A surface that mixes aromatic rings with acidic and basic side chains poses a double problem: a binder has to cover the greasy parts without burying an unpaired charge or bringing like charges together. The site here was such a surface, on a bacterial addiction module antitoxin, and the binder was a nanobody. All structures and binding outcomes below were predicted by computation, and none came from an assay.

Target sequence: MTAPSKTFDFQDRDNLLRDPEQASIYLAECLEDGDMELFQEALRNVAKAQIGGVRAVAEQAHLSRENLYRALSKNGKPQLETVSKMLSALGLKFTVTPAHR

Starting nanobody: DVQLVESGGGLVQPGGSLRLSCAASGFTFDDADVGWFRQAPGKEREFIGAIDPIGVLTWYAYSEKGRFTISRDNSKNTLYLQMNSLRPEDTAVYYCAAREEGLPTGDSKHYWGQGTLVTVSS

Here is the predicted structure of the unmutated complex.
């Protein structure tokens, strides 16, 4: 085996994205550019960080793992309802604030 | 054939700066978390920091706050580490690492570079 050959864990990333407050900041930052593909990729990263991974998120959102994976792919175009279900499974929700000031 | 090739290591005086590069090939760089570890002589490998696939989230080990900056250029399949205000304690072999997304079965793939030596000494 080559050294270092161990698997590794970017633990701080997963711990940060398991905290709903930190996850919301991360996701909101992606949305400020209006790039929905960036947001979808960020949402996938949050789901991957959860205990039990993407599978656990899919179960809590009442989505198949395949549907979640497809919805969050680079070519995915998930419906707003699907995104809302995923956010709820992550302990998050959409909110709308004025763009003024 | 997956390769992660670090470069830019060398001898630098305390207080100096150094920029490391890691050129990646053989996997989908744009879908991977990538980051840096280091290993000083006689010590265990230490996480430095990482950056997510899209370059929006960076995170660092607490001890490295403020001195090191990680960035990536997905058009060049390259990860960078900018190190400022270097101290003798930063002397180590620096490794880049990548975590490629796994299939739904949960198996992420992990890749390591061979390392580049950074020596901070007067």
């Amino acid at each position: 085996m080559t050294a270092p050959s161990k698997t590794f864990d970017f633990q701080d990333r997963d711990n940060l994205l398991r905290d709903p407050e930190q996850a919301s900041i991360y996701l909101a930052e992606c949305l400020e550019d209006g790039d929905m593909e960036l947001f979808q990729e960020a949402l996938r990263n949050v789901a991957k960080a959860q205990i039990g991974g993407v599978r656990a998120v899919a179960e809590q959102a009442h989505l198949s793992r395949e549907n979640l994976y497809r919805a969050l792919s680079k070519n995915g175009k998930p419906q707003l309802e699907t995104v809302s279900k995923m956010l709820s499974a992550l302990g998050l929700k959409f909110t709308v604030t004025p763009a003024h000031r | 054939d997956v390769q992660l090739v670090e470069s830019g290591g060398g001898l630098v005086q305390p207080g100096g700066s150094l920029r490391l590069s890691c050129a990646a090939s053989g996997f989908t760089f744009d879908d991977a978390d990538v980051g840096w570890f280091r290993q000083a002589p006689g010590k265990e490998r230490e996480f430095i920091g990482a950056i997510d696939p899209i370059g929006v989230l960076t995170w660092y080990a607490y001890s490295e706050k403020g001195r090191f900056t990680i960035s990536r250029d997905n058009s060049k399949n390259t990860l960078y580490l900018q190190m400022n205000s270097l101290r003798p304690e930063d002397t180590a072999v620096y490794y880049c690492a990548a975590r490629e997304e796994g299939l739904p079965t949960g198996d992420s793939k992990h890749y390591w570079g061979q390392g580049t030596l950074v020596t901070v000494s007067s």

Numbering ran sequentially along each chain, without an antibody scheme. At the start, binder F37, F47, A50, W59 and R99 surrounded target F10, and binder A97 lay against target F8. CDR2 covered target L17, Y26 and L38, while CDR3 reached target R44, K48 and Y69. Each mutant was built from and compared with the baseline, the best design up to that point.

The A50I/A97V mutant was expected to weaken the complex with the target. The binder's two alanines had touched target F10 and F8, respectively. The mutant could not be placed reliably, so there were no new contacts to inspect. Branched side chains may have taken space the rings needed, but neither swap was tested alone.

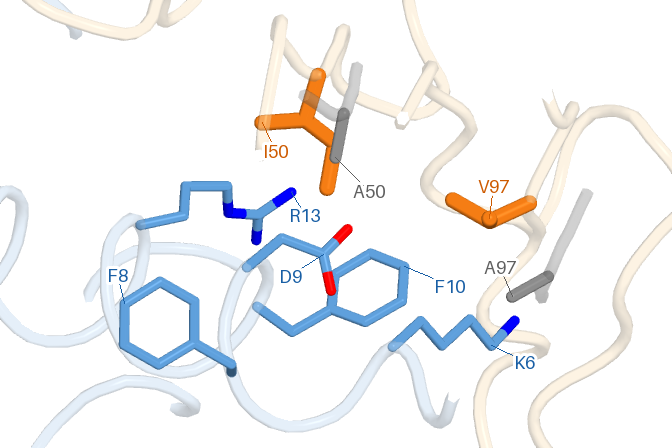
A50I/A97V near target F8, F10 and R13, with old side chains in gray, new ones in orange and target residues in blue. Each close-up shows one of several predicted models, with close polar atoms joined by dashes; the discussion ignores those that don't recur across predictions.

With A98G/R99K, predicted binding held about steady, and the baseline stayed. In CDR3, G98 only grazed the target, as alanine had. Binder K99 kept the arginine's contacts with target F8 and F10 without its close approach to the like-charged target R13. Lysine also offers a long hydrocarbon stem with a positive tip, which probably made it an adequate substitute here.

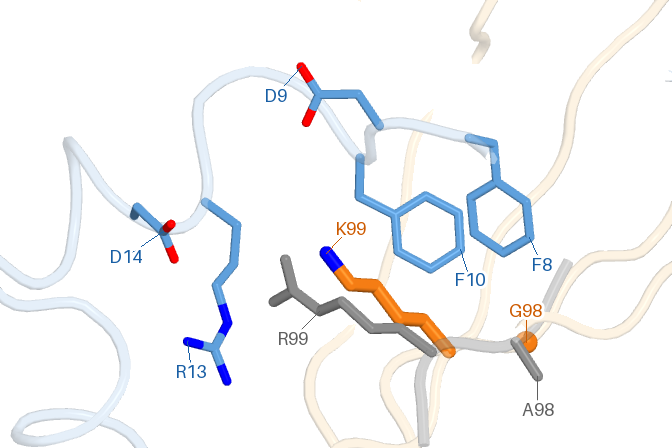
A98G/R99K beside target F8, F10, R13 and D14.

A98V/L103I left the modelled binder about as sticky toward the target as before, and was not kept. Binder position 98 traded a faint touch on target F8 for one on F10, and position 103 lost its slight contact with target Y69. The pose shifted, moving binder F47 from target F10 to F8 and bringing binder H110 onto F10. Gains and losses apparently cancelled.

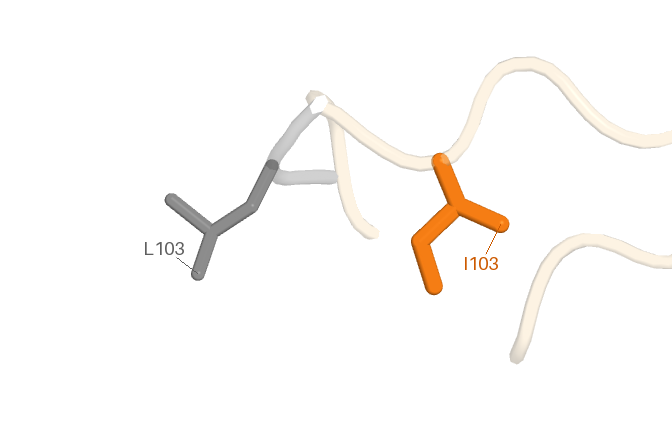
L103I, with the old binder laid onto the new pose and no target residue near enough to draw.

In the A97F/A98I mutant, the binder's predicted hold on the target was weaker. Binder A97 had rested against target F8, with A98 just brushing it, and the mutant had no dependable bound arrangement. Both mutants that enlarged position 97 had now fared this way. That suggested little room beside the target's rings, although each carried a second swap.

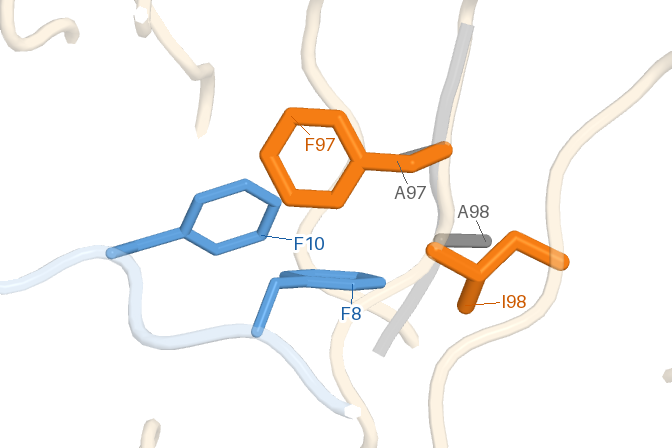
A97F/A98I laid onto the earlier design's pose, with target F8 and F10.

Introducing E101I into the binder greatly raised its predicted affinity, and this mutant became the baseline. The CDR3 glutamate had formed salt bridges with target R44 and K48. Isoleucine instead lay against K48 and hydrogen-bonded to it through the backbone. Binder D31 took over the bridges and no longer sat close to the like charge of target E41, while binder P53 met target N45. The gain plausibly came from adding nonpolar contact while another acid satisfied the basic pair, and it came despite looser contact between binder P104 and target Y69.

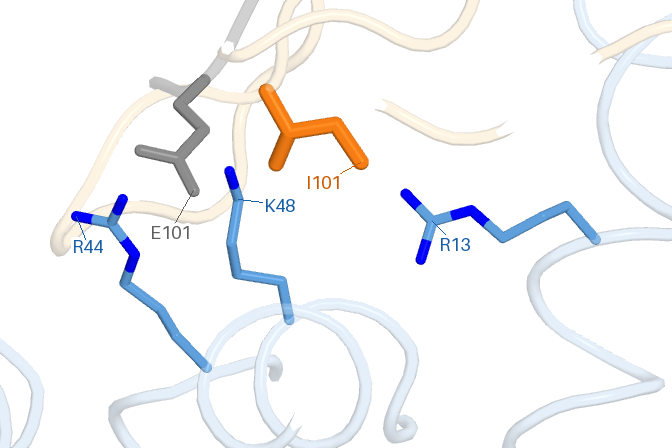
E101I with target R13, R44 and K48.

For this binder, P53S/R99N hindered computed binding. In CDR2, serine replaced the proline's packing against target N45 with a hydrogen bond. Binder R99 had acquired a salt bridge to target D14 in the current baseline, and the shorter, neutral asparagine gave that up while touching target F8 and F10. Binder D31 also lost target K48 and again lay near target E41. Poorer charge pairing was a likely cause, but the swaps were not separated.

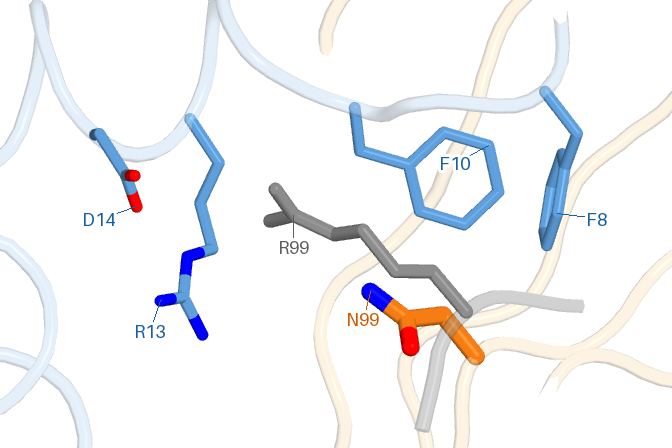
R99N among target F8, F10, R13 and D14.

I101A/H110M was expected to loosen the complex. Binder A101 hardly reached target K48, losing the isoleucine's packing and backbone hydrogen bond, and binder L103 came away from target Y69. At binder position 110, contact moved from target T7 to F10. The shortened side chain at 101 offered the simpler explanation, though the methionine could have contributed.

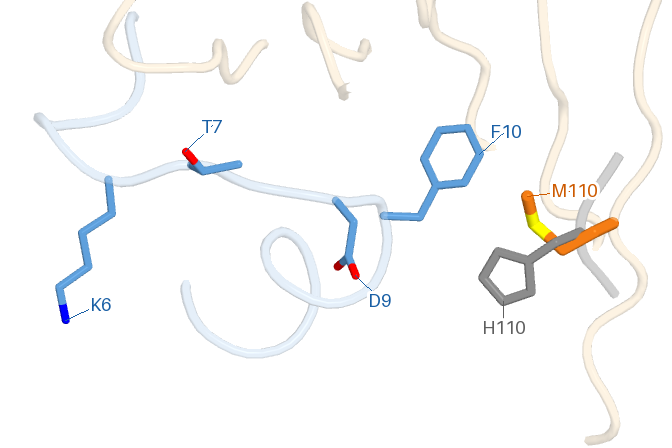
H110M with target K6, T7, D9 and F10.

With L57V, predicted binding weakened sharply. The CDR2 leucine had spanned target R13, L16, L17 and Y26, whereas valine reached only Y26. Binder V56 also lost target E29, and binder D33 came near the like-charged target D14. Valine is a carbon shorter and branches next to the backbone, so it probably lacked the reach to cover this largely hydrophobic patch.

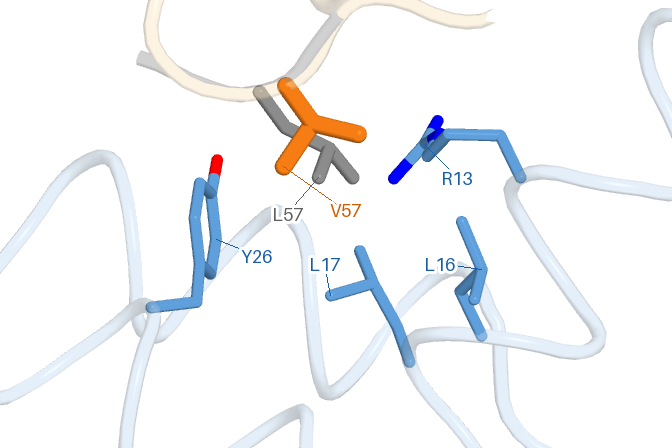
L57V facing target R13, L16, L17 and Y26.

P104E/K109T rendered the modelled binder stickier toward the target, and both swaps entered the baseline. Binder P104 had only skimmed target V54, R55 and R65. E104 made backbone-to-backbone hydrogen bonds with V54 and R55 and leaned on target Y69, while binder L103 and T105 bonded similarly to target V54 and G53. Replacing proline frees a backbone NH and relaxes the loop, which may have allowed this pairing. Binder position 109 had no lasting contact before or after, but an indirect contribution remained possible.

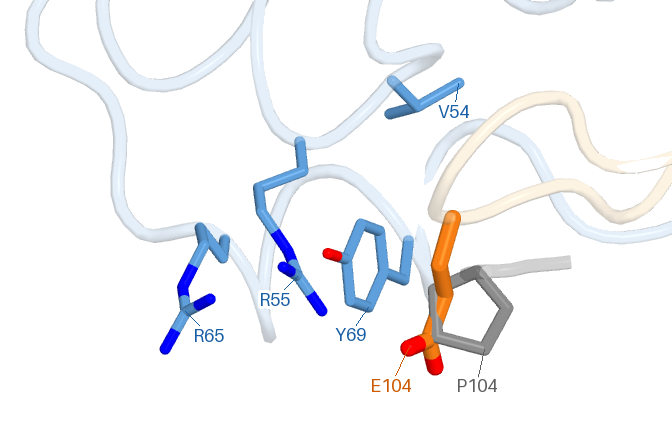
P104E alongside target V54, R55, R65 and Y69.

In the R99Y/T105D mutant, the computed hold on the target was much weaker. Binder Y99 still touched target F10 but lacked the arginine's hydrogen bond to the F10 backbone and its salt bridge to target D14. Binder D105 rested against target G52 in place of the threonine's backbone bond to G53. The links from binder D31 to target K48 and from binder E104 to target R55 also went. Either swap could have been costly.

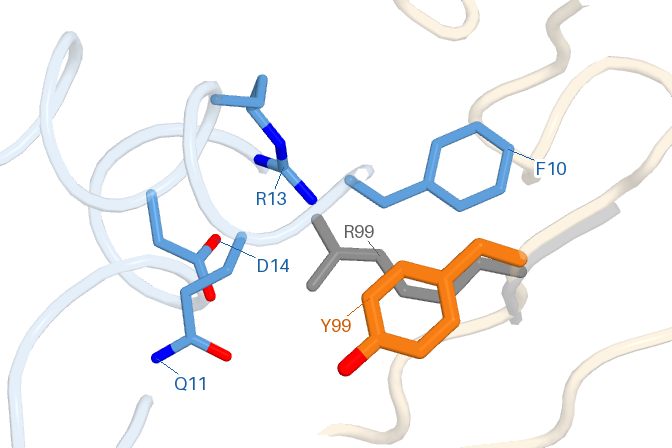
R99Y from the R99Y/T105D mutant, with target F10, Q11, R13 and D14.

Introducing R99Y alone greatly lowered predicted affinity, so this swap was enough for a large loss. The tyrosine met both target F8 and F10, but the arginine's polar bonds were again missing, as were binder D31's bridge to target K48 and binder T105's bond to target G53. Extra aromatic contact apparently could not replace a positive, hydrogen-bonding tip, even though it removed a like charge near target R13.

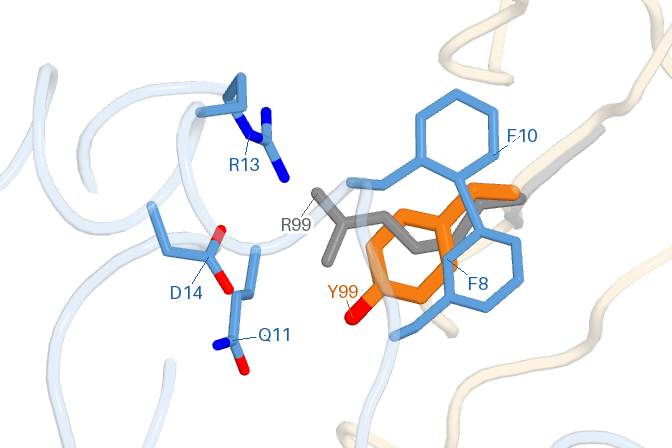
R99Y with target F8, F10, Q11, R13 and D14.

For this binder, G102E was predicted to be roughly binding-neutral, and it was not carried forward. The CDR3 glycine had lightly brushed target K48, and the glutamate found no steady partner. Binder D33 gained some packing against target R13, to no clear benefit. The new carboxylate probably stayed in solvent.

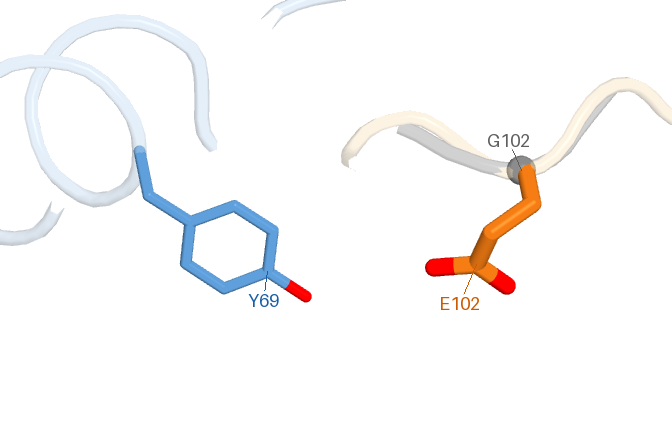
G102E and target Y69.

L57Y was expected to weaken the complex. The binder's tyrosine retained target L16 and Y26 but lost the leucine's contacts with target R13 and L17. It covered more of the patch than valine had and cost less, though a flat, rigid ring seemed to fit less well than a flexible aliphatic chain.

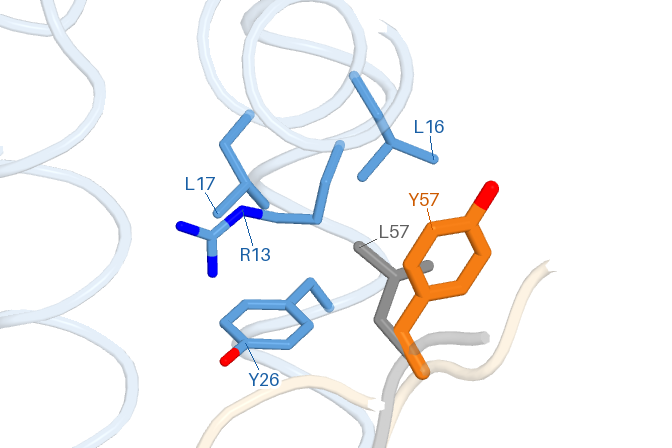
L57Y facing target R13, L16, L17 and Y26.

With V34F, modelled binding weakened. This CDR1 position scarcely touched target F10 with either side chain, so its own contacts did not explain the result. Elsewhere, binder D31 lost its bridge to target K48 and binder L57 lost target L17. The larger ring may have disturbed the nanobody's internal packing and displaced its loops.

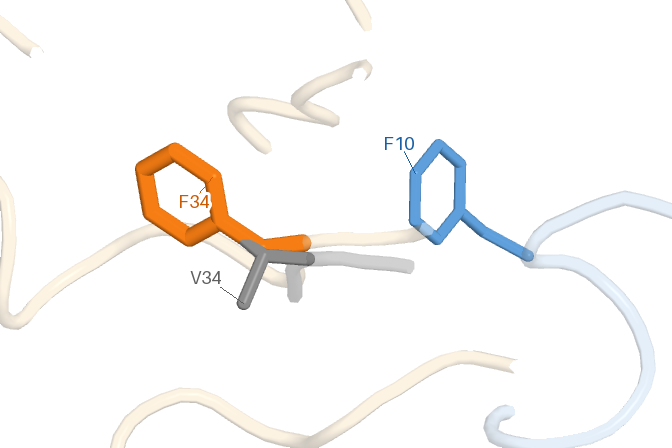
V34F and target F10.

L57M made the binder neither noticeably more nor less sticky in the prediction, and leucine stayed in the baseline. Methionine kept target L16, L17 and Y26, giving up only R13. Valine and tyrosine had both lost L17, so the series suggested that reaching this leucine mattered more than touching the arginine.

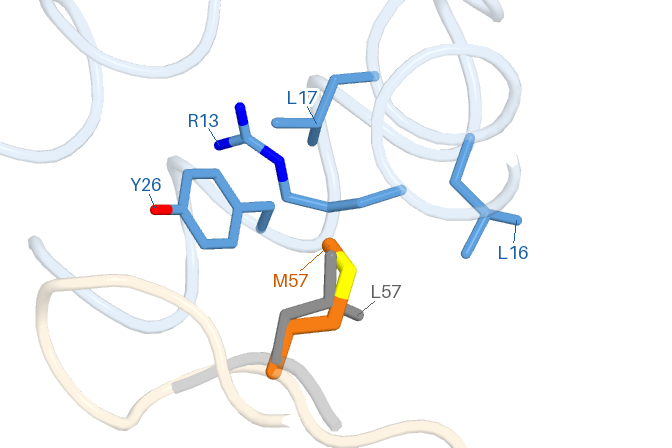
L57M facing target R13, L16, L17 and Y26.

In the E104R/S108T mutant, the binder's predicted hold was stronger, and the pair joined the baseline. Binder R104 formed a salt bridge with target E66, stayed against target Y69 and added a backbone hydrogen bond to it. Binder L103 gained target S73, while the loop's backbone pairing with target G53 through R55 disappeared. A long cationic side chain able to reach an acid beside an aromatic ring may have outweighed that loss. Binder position 108 made no persistent contact in either form, although its share was not isolated.

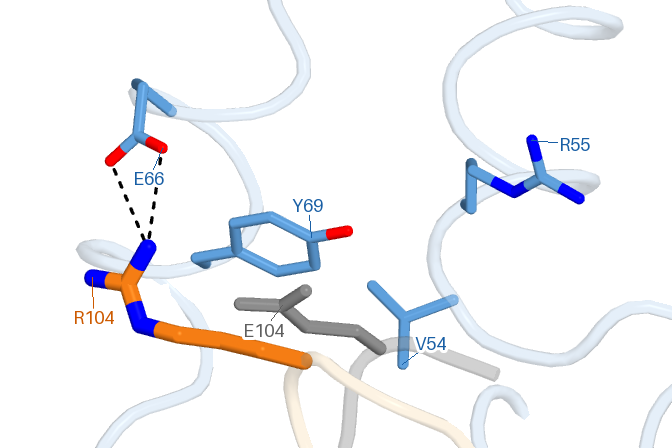
E104R with target V54, R55, E66 and Y69.

Introducing G35L lowered the binder's computed affinity. The glycine had been at the edge of contact with target F10, whereas leucine pressed against both F8 and F10, and the pose shifted. Binder D31 exchanged its bridge to target K48 for one to K74, binder D30 approached the like-charged target E41, and binder F47 moved from target D9 to T7. Filling the space beside the rings probably pushed the rest of the interface out of register.

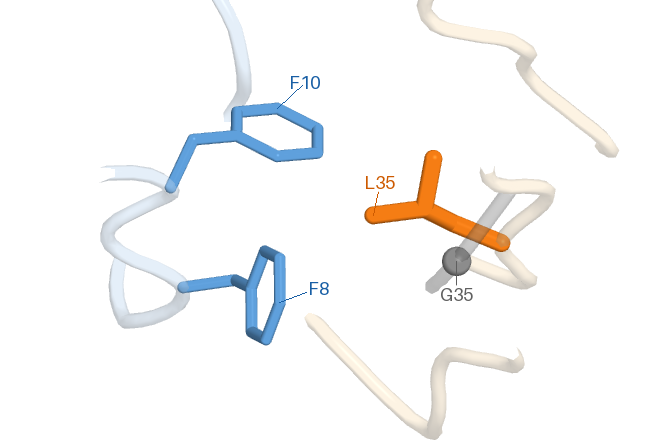
G35L beside target F8 and F10.

The best design overall was the E104R/S108T baseline, which differed from the start by E101I/P104R/S108T/K109T and ranked far above it in predicted binding. Its interface was modelled with confidence.

Final nanobody: DVQLVESGGGLVQPGGSLRLSCAASGFTFDDADVGWFRQAPGKEREFIGAIDPIGVLTWYAYSEKGRFTISRDNSKNTLYLQMNSLRPEDTAVYYCAAREIGLRTGDTTHYWGQGTLVTVSS

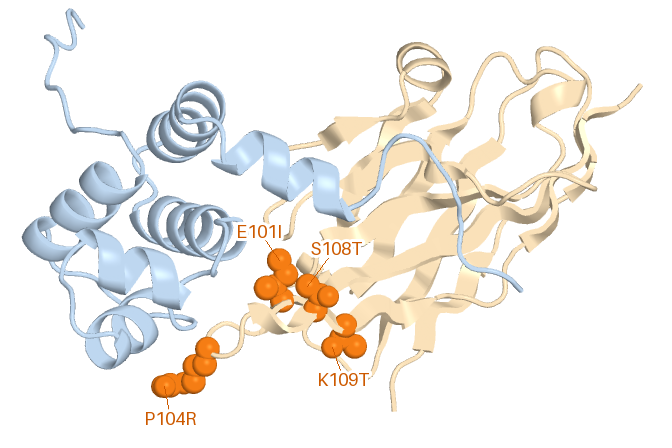
The whole final complex, with the target in pale blue, the binder in pale orange and side chains that differ from the start as orange spheres.

Taken together, the predictions favored a binder that received target F8 and F10 against aromatic walls, supplied by F37, F47 and W59, with small residues at binder positions 35, 50 and 97 leaving room. Binder position 99 did best with a long, positive side chain. Arginine there bound target D14 and the F10 backbone, and lysine was tolerated in an early double mutant. At binder position 57, leucine or methionine covered target L16, L17 and Y26, with binder I54 and V56 extending the nonpolar contact.

Around target R44 and K48, the predictions favored isoleucine at binder position 101, with the countercharge supplied by binder D31. Arginine at binder position 104 suited target E66 and Y69, though it was tested only alongside another swap. The things to avoid were added bulk at binder positions 34 and 35, and probably at 50 and 97, a short or aromatic residue at 57, and a neutral one at 99. Every mutant that lost the bridge from binder D31 to target K48 ranked lower, even though none had altered D31 itself.